Side-chain replacements in a nanobody against a DUF1850 protein

The target is a DUF1850 domain-containing protein from Pseudomonadota: MSGLCLLSGALGAFLPAGSFTLAWLHSIEQVRWEEDWRIVAAGPAYVLQLDAARVHGSAAGMEPPPGARLRDGVWHYTADDLRVDTLDLAHSPYTAGYELCIDGHCRALSEYLTGIGSGPATIRLRGCEGPGD

The starting binder is this nanobody, numbered sequentially along its chain: DVQLVESGGGLVQPGGSLRLSCVASGFIFSANIMGWVRQAPGKGLEWVSEISRIGAKAYADSVKGRFAISRDNAKNTLYLQMNRLKPEDTAVYYCARGEIYNLAIVYAGQGTQVTVSS

This is the structural model for those sequences.
Amino acid sequence: MSGLCLLSGALGAFLPAGSFTLAWLHSIEQVRWEEDWRIVAAGPAYVLQLDAARVHGSAAGMEPPPGARLRDGVWHYTADDLRVDTLDLAHSPYTAGYELCIDGHCRALSEYLTGIGSGPATIRLRGCEGPGD
Amino acid sequence: DVQLVESGGGLVQPGGSLRLSCVASGFIFSANIMGWVRQAPGKGLEWVSEISRIGAKAYADSVKGRFAISRDNAKNTLYLQMNRLKPEDTAVYYCARGEIYNLAIVYAGQGTQVTVSS
Repeated sequence: MSGLCLLSGALGAFLPAGSFTLAWLHSIEQVRWEEDWRIVAAGPAYVLQLDAARVHGSAAGMEPPPGARLRDGVWHYTADDLRVDTLDLAHSPYTAGYELCIDGHCRALSEYLTGIGSGPATIRLRGCEGPGD
Repeated sequence: DVQLVESGGGLVQPGGSLRLSCVASGFIFSANIMGWVRQAPGKGLEWVSEISRIGAKAYADSVKGRFAISRDNAKNTLYLQMNRLKPEDTAVYYCARGEIYNLAIVYAGQGTQVTVSS
């Protein structure tokens, strides 16, 4: 079973999901940013594909790329050319941090990694095969 | 190792322009939000601009309308076009990876000096 792996040092977690939304509060504009990702098989490995993004609010101080659309106070962007092997996300007690949303249920990214603690760390996201039995 | 190498600074008269570059290595550039911070003589760090993974851009009020951030993911390079420069823009400019709230990984470059003086 394929899904999403979260890794930080010796800590790991597996989520049986084909897609996820990564969300966070933009530090300067204080608005919520969201990115929709898919886990895609690429031969024997997996890649993460960015499909779409959203910025909540008036986009004050923002310059939207061509093709961005405003709907109900939210800027919507589509993406189709960004694929990466991993996402490396900062973990720190001094920021609001990231949320990871699966099937409409959002939780702080750190809640998936029991024992991560409060010190600075990097949480790596990648597609993976589940532990299985 | 993460490396961020800034260039393009210099001495310029008020009203002039400069284009800063930052070449990145040691991480997947396209997977990261990138930005610029600056430090004026005897001052603390000031956030200048930020560009998302999809090219959404944000600017400090002091530079809106004068500065333009951009990225070229194929070249692992971040840019800052600075127009209508003022003496108060004099600073060392640093390329930064990620969000500025995360103090542990915001800075990796040596910076490039920008001096605006008549």

Every structure and binding effect described here comes from prediction, not from measurement.

The first candidate changes binder Arg53 to Lys. The arginine lies against target Glu35 and Trp37 and forms a salt bridge with the glutamate. Per the model, binding moves downward relative to the starting design, which stays as the running best. The lysine variant cannot be placed reliably, so we can only infer that arginine's reach or flat guanidinium group matters beyond its charge.

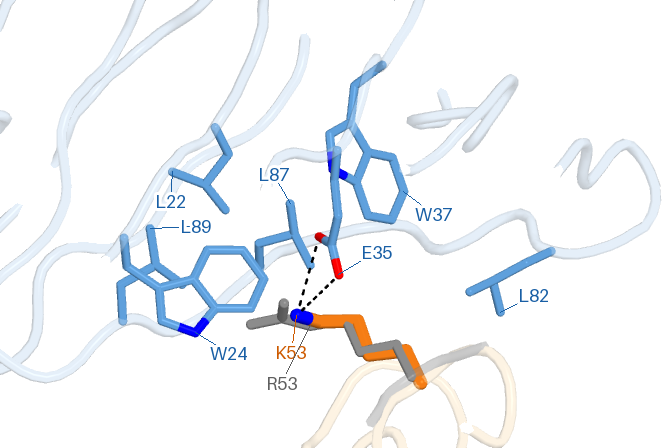
Arg53 to Lys near target Glu35 and Trp37, with the old side chain gray, the new one orange and target residues blue. Here and below, any dashes link polar atoms that lie close in one sampled model; some don't hold up in repeat predictions, and the text doesn't count them.

Next come Ile28 to Thr and Ala104 to Asn. The isoleucine grazes target Val84, Asp85 and Thr86, and the alanine grazes target Pro120. Adding the pair should make binding tighter, and both are carried forward. Thr28 only brushes target Val84 and Asn104 target Thr95, while binder Ile54 loses target Ala53. These contacts do not explain the gain.

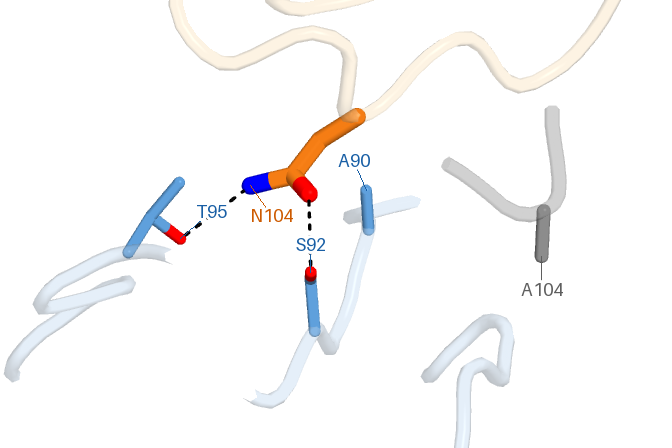
Ala104 to Asn near target Ala90, Ser92 and Thr95, with the old binder laid onto the new pose.

Another candidate pairs Asn102 to Val with Asn104 to Asp. Asn102 rests on target Thr95, which Asn104 just reaches. Predicted binding is essentially unaffected, and the running best keeps both asparagines. Neither new residue holds a steady contact, suggesting that touching Thr95 contributes little here.

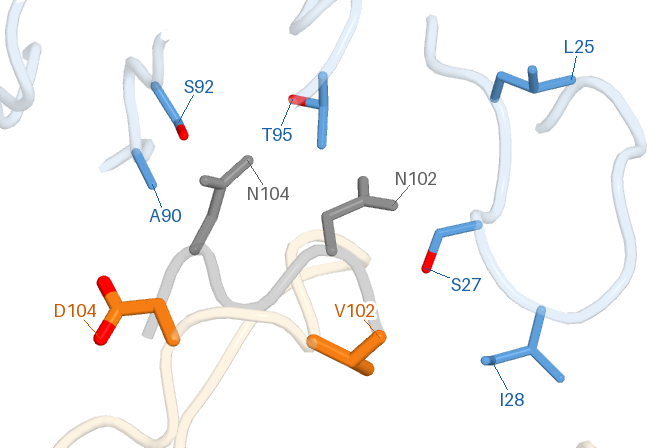
Asn102 to Val and Asn104 to Asp near target Ser27, Ala90 and Thr95.

Now take Tyr59 to Phe with Tyr101 to Leu. These tyrosines lie against target Glu63 and Ser27, respectively. The pair is predicted to roughly preserve affinity and is not adopted. Phe59 makes only glancing contacts, while Leu101 settles against target Trp24 and His26. Neither tyrosine hydroxyl appears essential, although opposing effects could cancel.

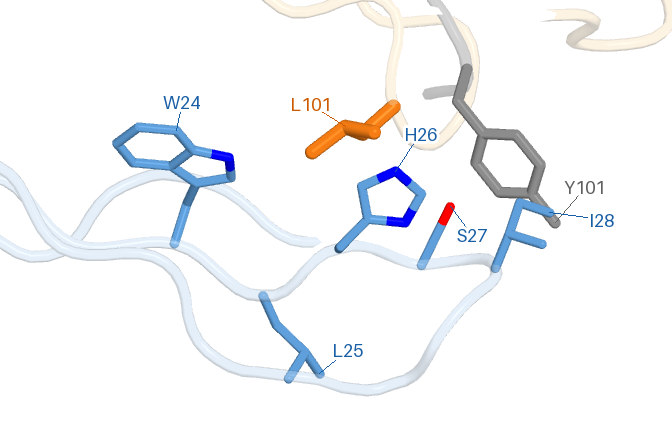
Tyr101 to Leu near target Trp24, His26 and Ser27.

Val106 to Asp replaces a side chain that hardly reaches target Ala90. This variant gains affinity in the model and becomes the running best. Asp106 sits against Ala90 and hydrogen bonds to target Thr122. Binder Ile54 also picks up target Pro65, and binder Tyr101 adds target His26 and Ile28. The likely advantage is that a carboxylate can accept a hydrogen bond from threonine, as valine's side chain cannot.

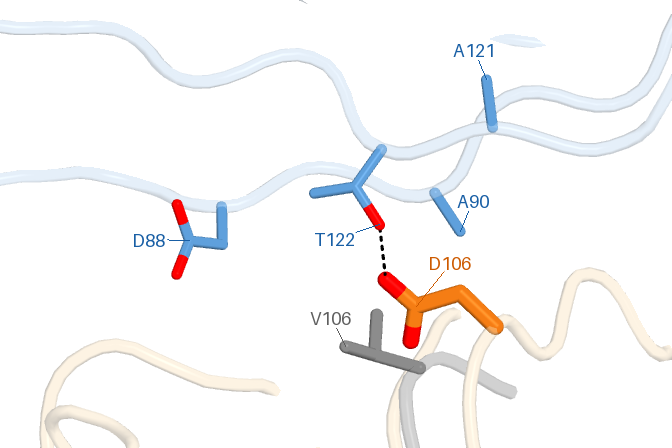
Val106 to Asp near target Ala90 and Thr122.

The following candidate combines Glu99 to Val with Asp106 to Glu. Glu99 touches and hydrogen bonds to target Tyr98, while Asp106 engages target Ala90 and Thr122. Modelled binding falls relative to the running best, so neither is kept. Val99 still touches Tyr98 without the hydrogen bond, and Glu106 has no stable partner. Binder Arg97 loses its salt bridge to target Asp88, and binder Asp61 approaches the like-charged target Glu29. Lost polar pairings probably matter, but we cannot divide the cost between the replacements.

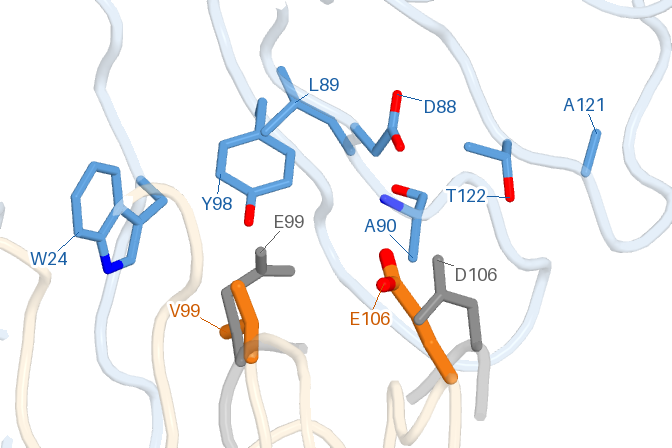
Glu99 to Val and Asp106 to Glu near target Ala90, Tyr98 and Thr122.

Asn104 to Ala restores a starting residue. In the running best, the asparagine now lies against target Ala90 and hydrogen bonds to its backbone. The reversal should weaken binding, and Asn104 stays. Alanine makes no lasting contact, the binder's salt bridge to target Asp88 disappears, and binder Asn102 loses a hydrogen bond to the backbone of target Leu25. This isolates a benefit of Asn104, plausibly from offering a small polar group to the target backbone.

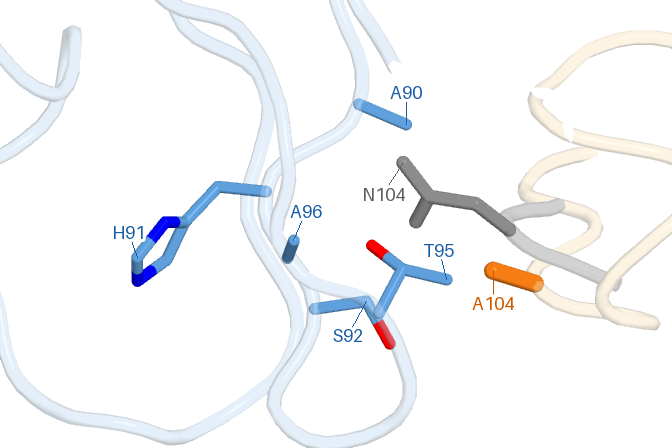
Asn104 to Ala near target Ala90, His91 and Ser92.

Consider Lys57 to Asn. The lysine lies along target Glu63, and the two backbones share a hydrogen bond. Predicted binding suffers greatly, so lysine is retained. Asn57 keeps the backbone bond but loses the packing, and binder Tyr101 loses target Ser27. The long side chain probably supplies useful surface, and perhaps a favorable charge near the glutamate, although no salt bridge is seen.

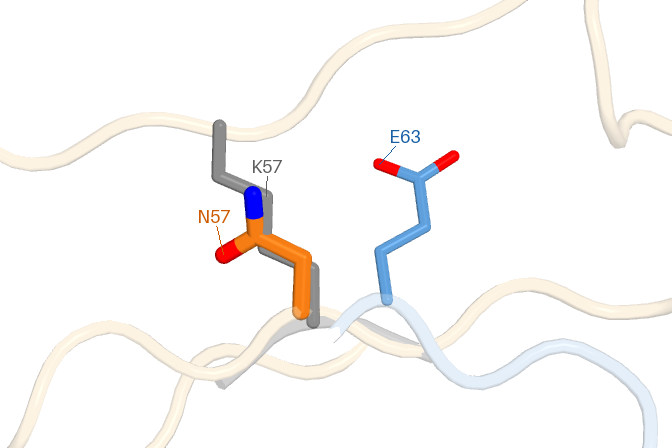
Lys57 to Asn beside target Glu63.

Tyr101 to Ala removes a ring that touches target His26, Ser27 and Ile28. Compared with the running best, this replacement is predicted to enhance affinity, and it is carried forward. Ala101 still touches His26, and its backbone now hydrogen bonds to Ser27. A smaller side chain may let the binder's main chain sit better against this target loop.

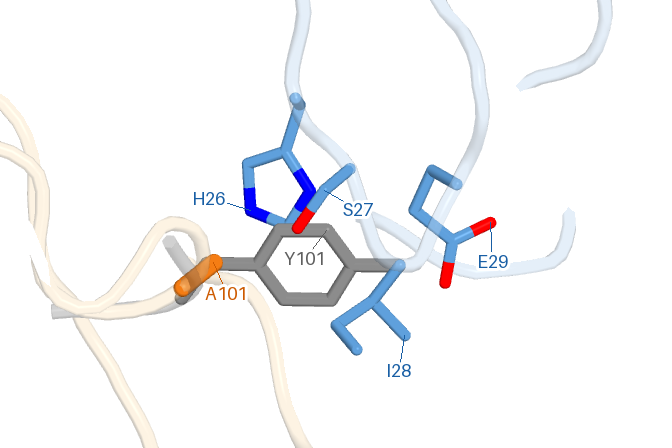
Tyr101 to Ala near target His26, Ser27 and Ile28.

Ser30 to Lys and Ala58 to Tyr come together. The serine skims target Leu82 and Val84, and the alanine skims target His26, Gly61 and Met62. The variant gains predicted affinity and becomes the running best. Lys30 lies along Leu82 and Val84 and hydrogen bonds to the backbone of target Arg83. Tyr58 fits against target His26, Ile28, Trp33, Gly61 and Met62, with a hydrogen bond to Trp33. Both larger residues seem to fill unused space, though neither can be credited alone.

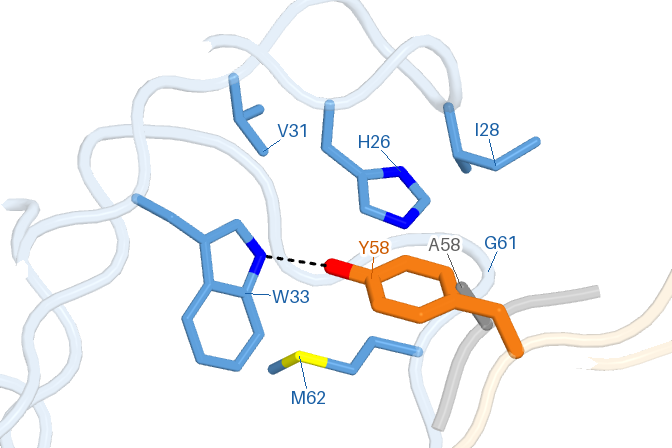
Ala58 to Tyr among target His26, Ile28, Trp33, Gly61 and Met62.

The next candidate carries Ile33 to Leu and Ala101 to Val. Ile33 rests on target Trp24, and the Ala101 backbone bonds to target Ser27. Per the model, binding moves downward, and the running best stands. Leu33 still meets Trp24, whereas Val101 trades the backbone bond for contact with target His26 and Ile28. Hydrogen bonds from binder Tyr58 to target Trp33 and binder Glu99 to target Tyr98 also vanish. The added nonpolar contact apparently fails to repay these losses, and either replacement could be responsible.

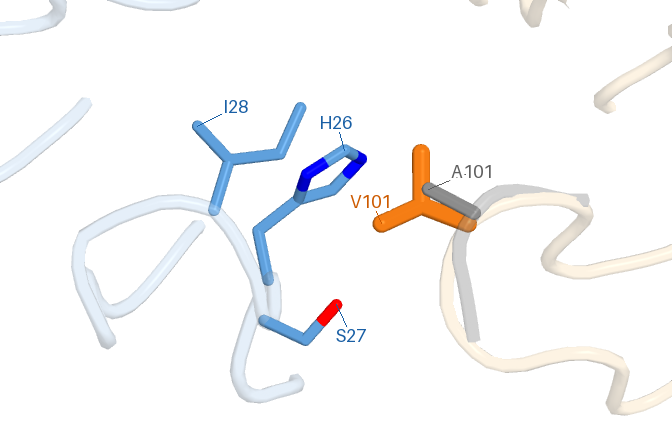
Ala101 to Val near target His26, Ser27 and Ile28.

Ala101 to Gly removes the methyl group from the residue whose backbone bonds to target Ser27. This should make binding weaker, so alanine stays. Gly101 keeps the bond, and binder Asn102 even gains contact with Ser27, so the contacts do not explain the loss. Glycine's flexibility may make the loop costlier to hold in place.

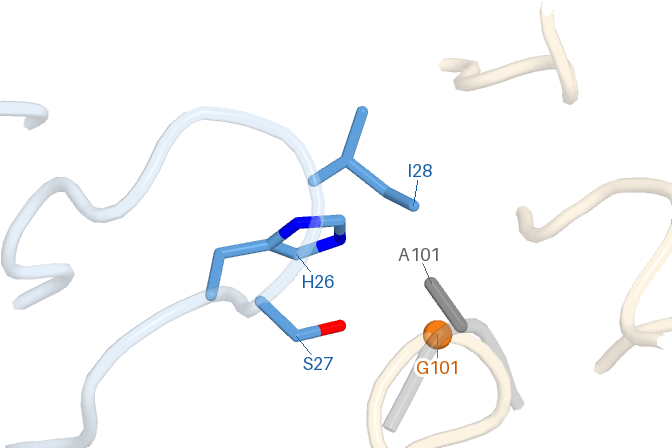
Ala101 to Gly near target His26, Ser27 and Ile28.

Now Ile54 to Leu accompanies Tyr107 to Thr. Ile54 nestles among target Trp33, Pro65 and Tyr77, while Tyr107 only grazes target Thr122. Computed binding suffers badly, and both are set aside. Leu54 shifts to target Leu50 and Ala79, Thr107 has no steady contact, and binder Arg97 loses its salt bridge to target Asp88. Isoleucine's branching may suit the aromatic patch better, although the replacement at 107 could contribute.

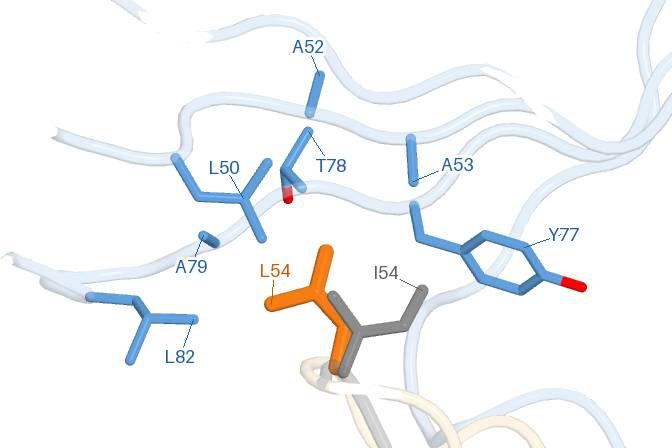
Ile54 to Leu near target Leu50, Tyr77 and Ala79.

Asn32 to His alters a residue in faint contact with target Asp88. It is predicted to reduce affinity and is not kept. His32 presses against Asp88, while binder Arg97 loses both its packing and its salt bridge there, and binder Thr28 loses target Val84. The new contact seems to displace a more valuable one.

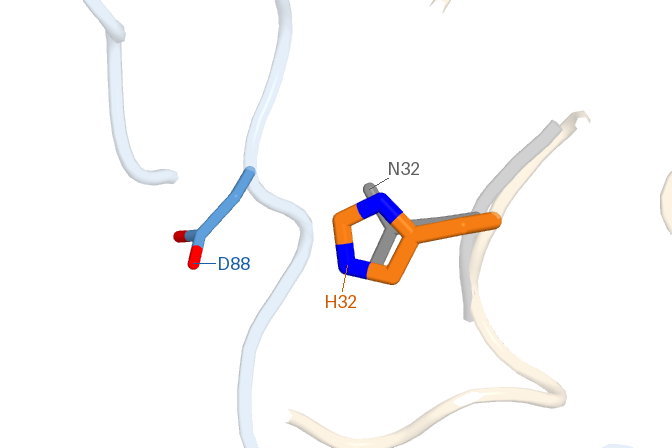
Asn32 to His beside target Asp88.

Ala31 to Gly removes a methyl group that rests on target Val84. The variant gains affinity in the prediction and becomes the running best. Gly31 only brushes target Val84 and Leu87, but binder Thr28 gains a hydrogen bond to target Asp85, and binder Arg53 closes against target Glu35. Less bulk or more backbone freedom may let these other residues settle.

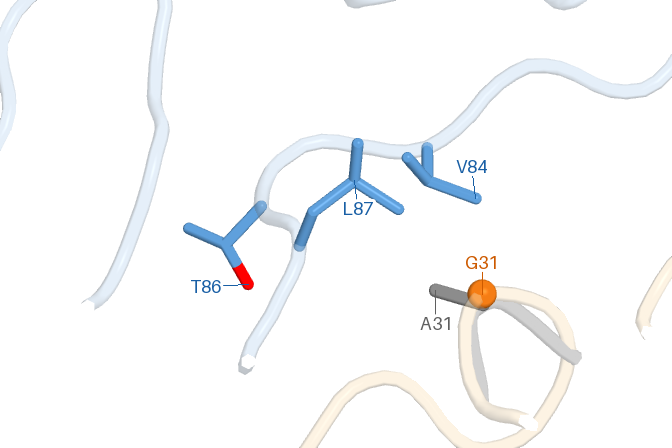
Ala31 to Gly near target Val84, Thr86 and Leu87.

Asn104 to Leu exchanges the amide that touches target Ala90 and bonds to its backbone for a hydrocarbon of similar size. Modelled binding drops sharply relative to the running best, and asparagine remains. Leu104 touches target Ala90, His91 and Ser92, but its side chain cannot hydrogen bond. As with alanine, the inference is that this site favors polarity, and broader contact is no substitute.

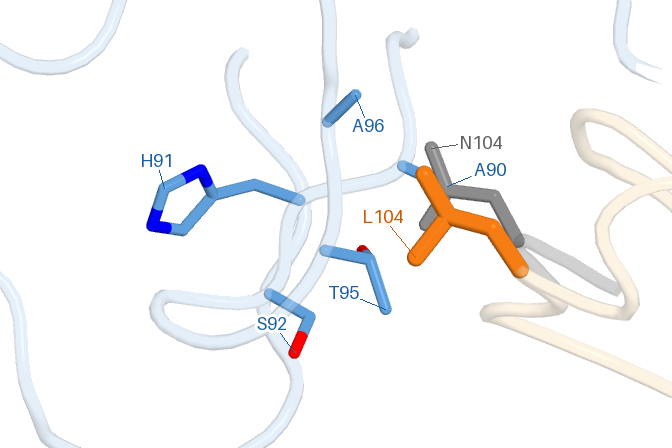
Asn104 to Leu near target Ala90, His91 and Ser92.

Another candidate joins Ile54 to Pro with Ile105 to Val. Ile54 contacts target Trp33, Ala53, Pro65 and Tyr77, while Ile105 skims target Ala90. The pair should make binding weaker and is not adopted. Val105 still skims Ala90, but Pro54 meets only target Leu50, and binder Lys57 loses its packing against target Glu63. Leaving the aromatic patch is the likelier cause, though it is not tested alone.

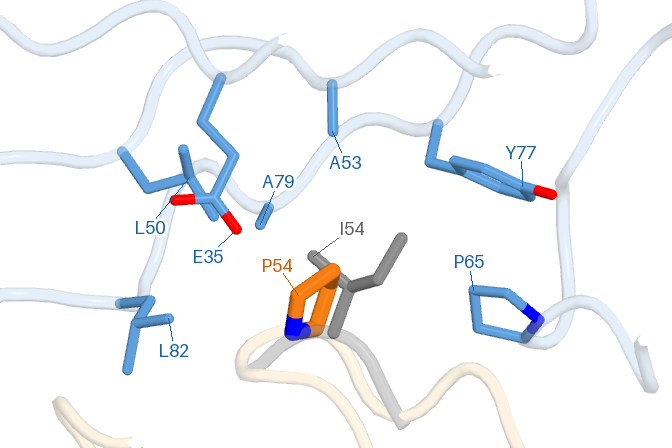
Ile54 to Pro near target Leu50, Ala53, Pro65 and Tyr77.

The overall best design carries Ile28 to Thr, Ser30 to Lys, Ala31 to Gly, Ala58 to Tyr, Tyr101 to Ala, Ala104 to Asn and Val106 to Asp. It is predicted to bind far better than the start, with a confidently modelled interface.

Its sequence is: DVQLVESGGGLVQPGGSLRLSCVASGFTFKGNIMGWVRQAPGKGLEWVSEISRIGAKYYADSVKGRFAISRDNAKNTLYLQMNRLKPEDTAVYYCARGEIANLNIDYAGQGTQVTVSS

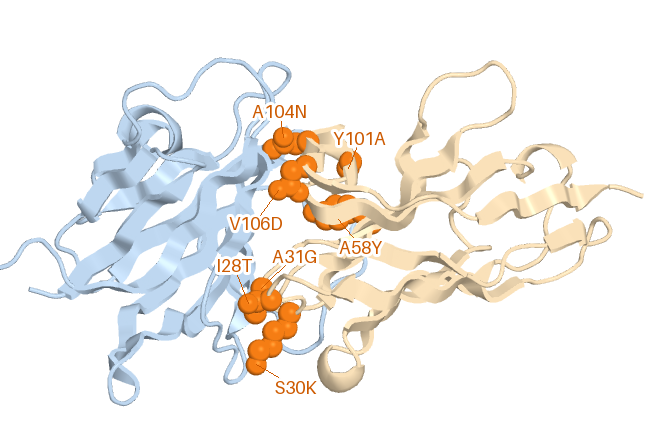
The whole final complex, with the target pale blue, the binder pale orange and the side chains that differ from the start as orange spheres.

For this target, the predictions favor a binder that covers the surface around target Trp33 with Ile54 and Tyr58, flanked by the long, positive Arg53 and Lys57 at target Glu35 and Glu63. Binder Ile33, Trp47 and Glu50 also meet target Trp24, Ile28 and His26, respectively, though their individual worth is untested. Along the target loop from Leu82 to Asp85, the favored binder combination is a small polar Thr28, a long Lys30 and a minimal Gly31.

On the binder's long loop, the predictions favor specific polar pairings: Arg97 with target Asp88, Glu99 with target Tyr98, Asn104 with the backbone of target Ala90, and Asp106 with target Thr122. Binder position 101 does best with alanine, which is small without being as flexible as glycine. The predictions argue against shortening binder residues 53 or 57, making 104 nonpolar, crowding the Arg97 salt bridge from position 32 and, less certainly, reshaping the side chain at 54.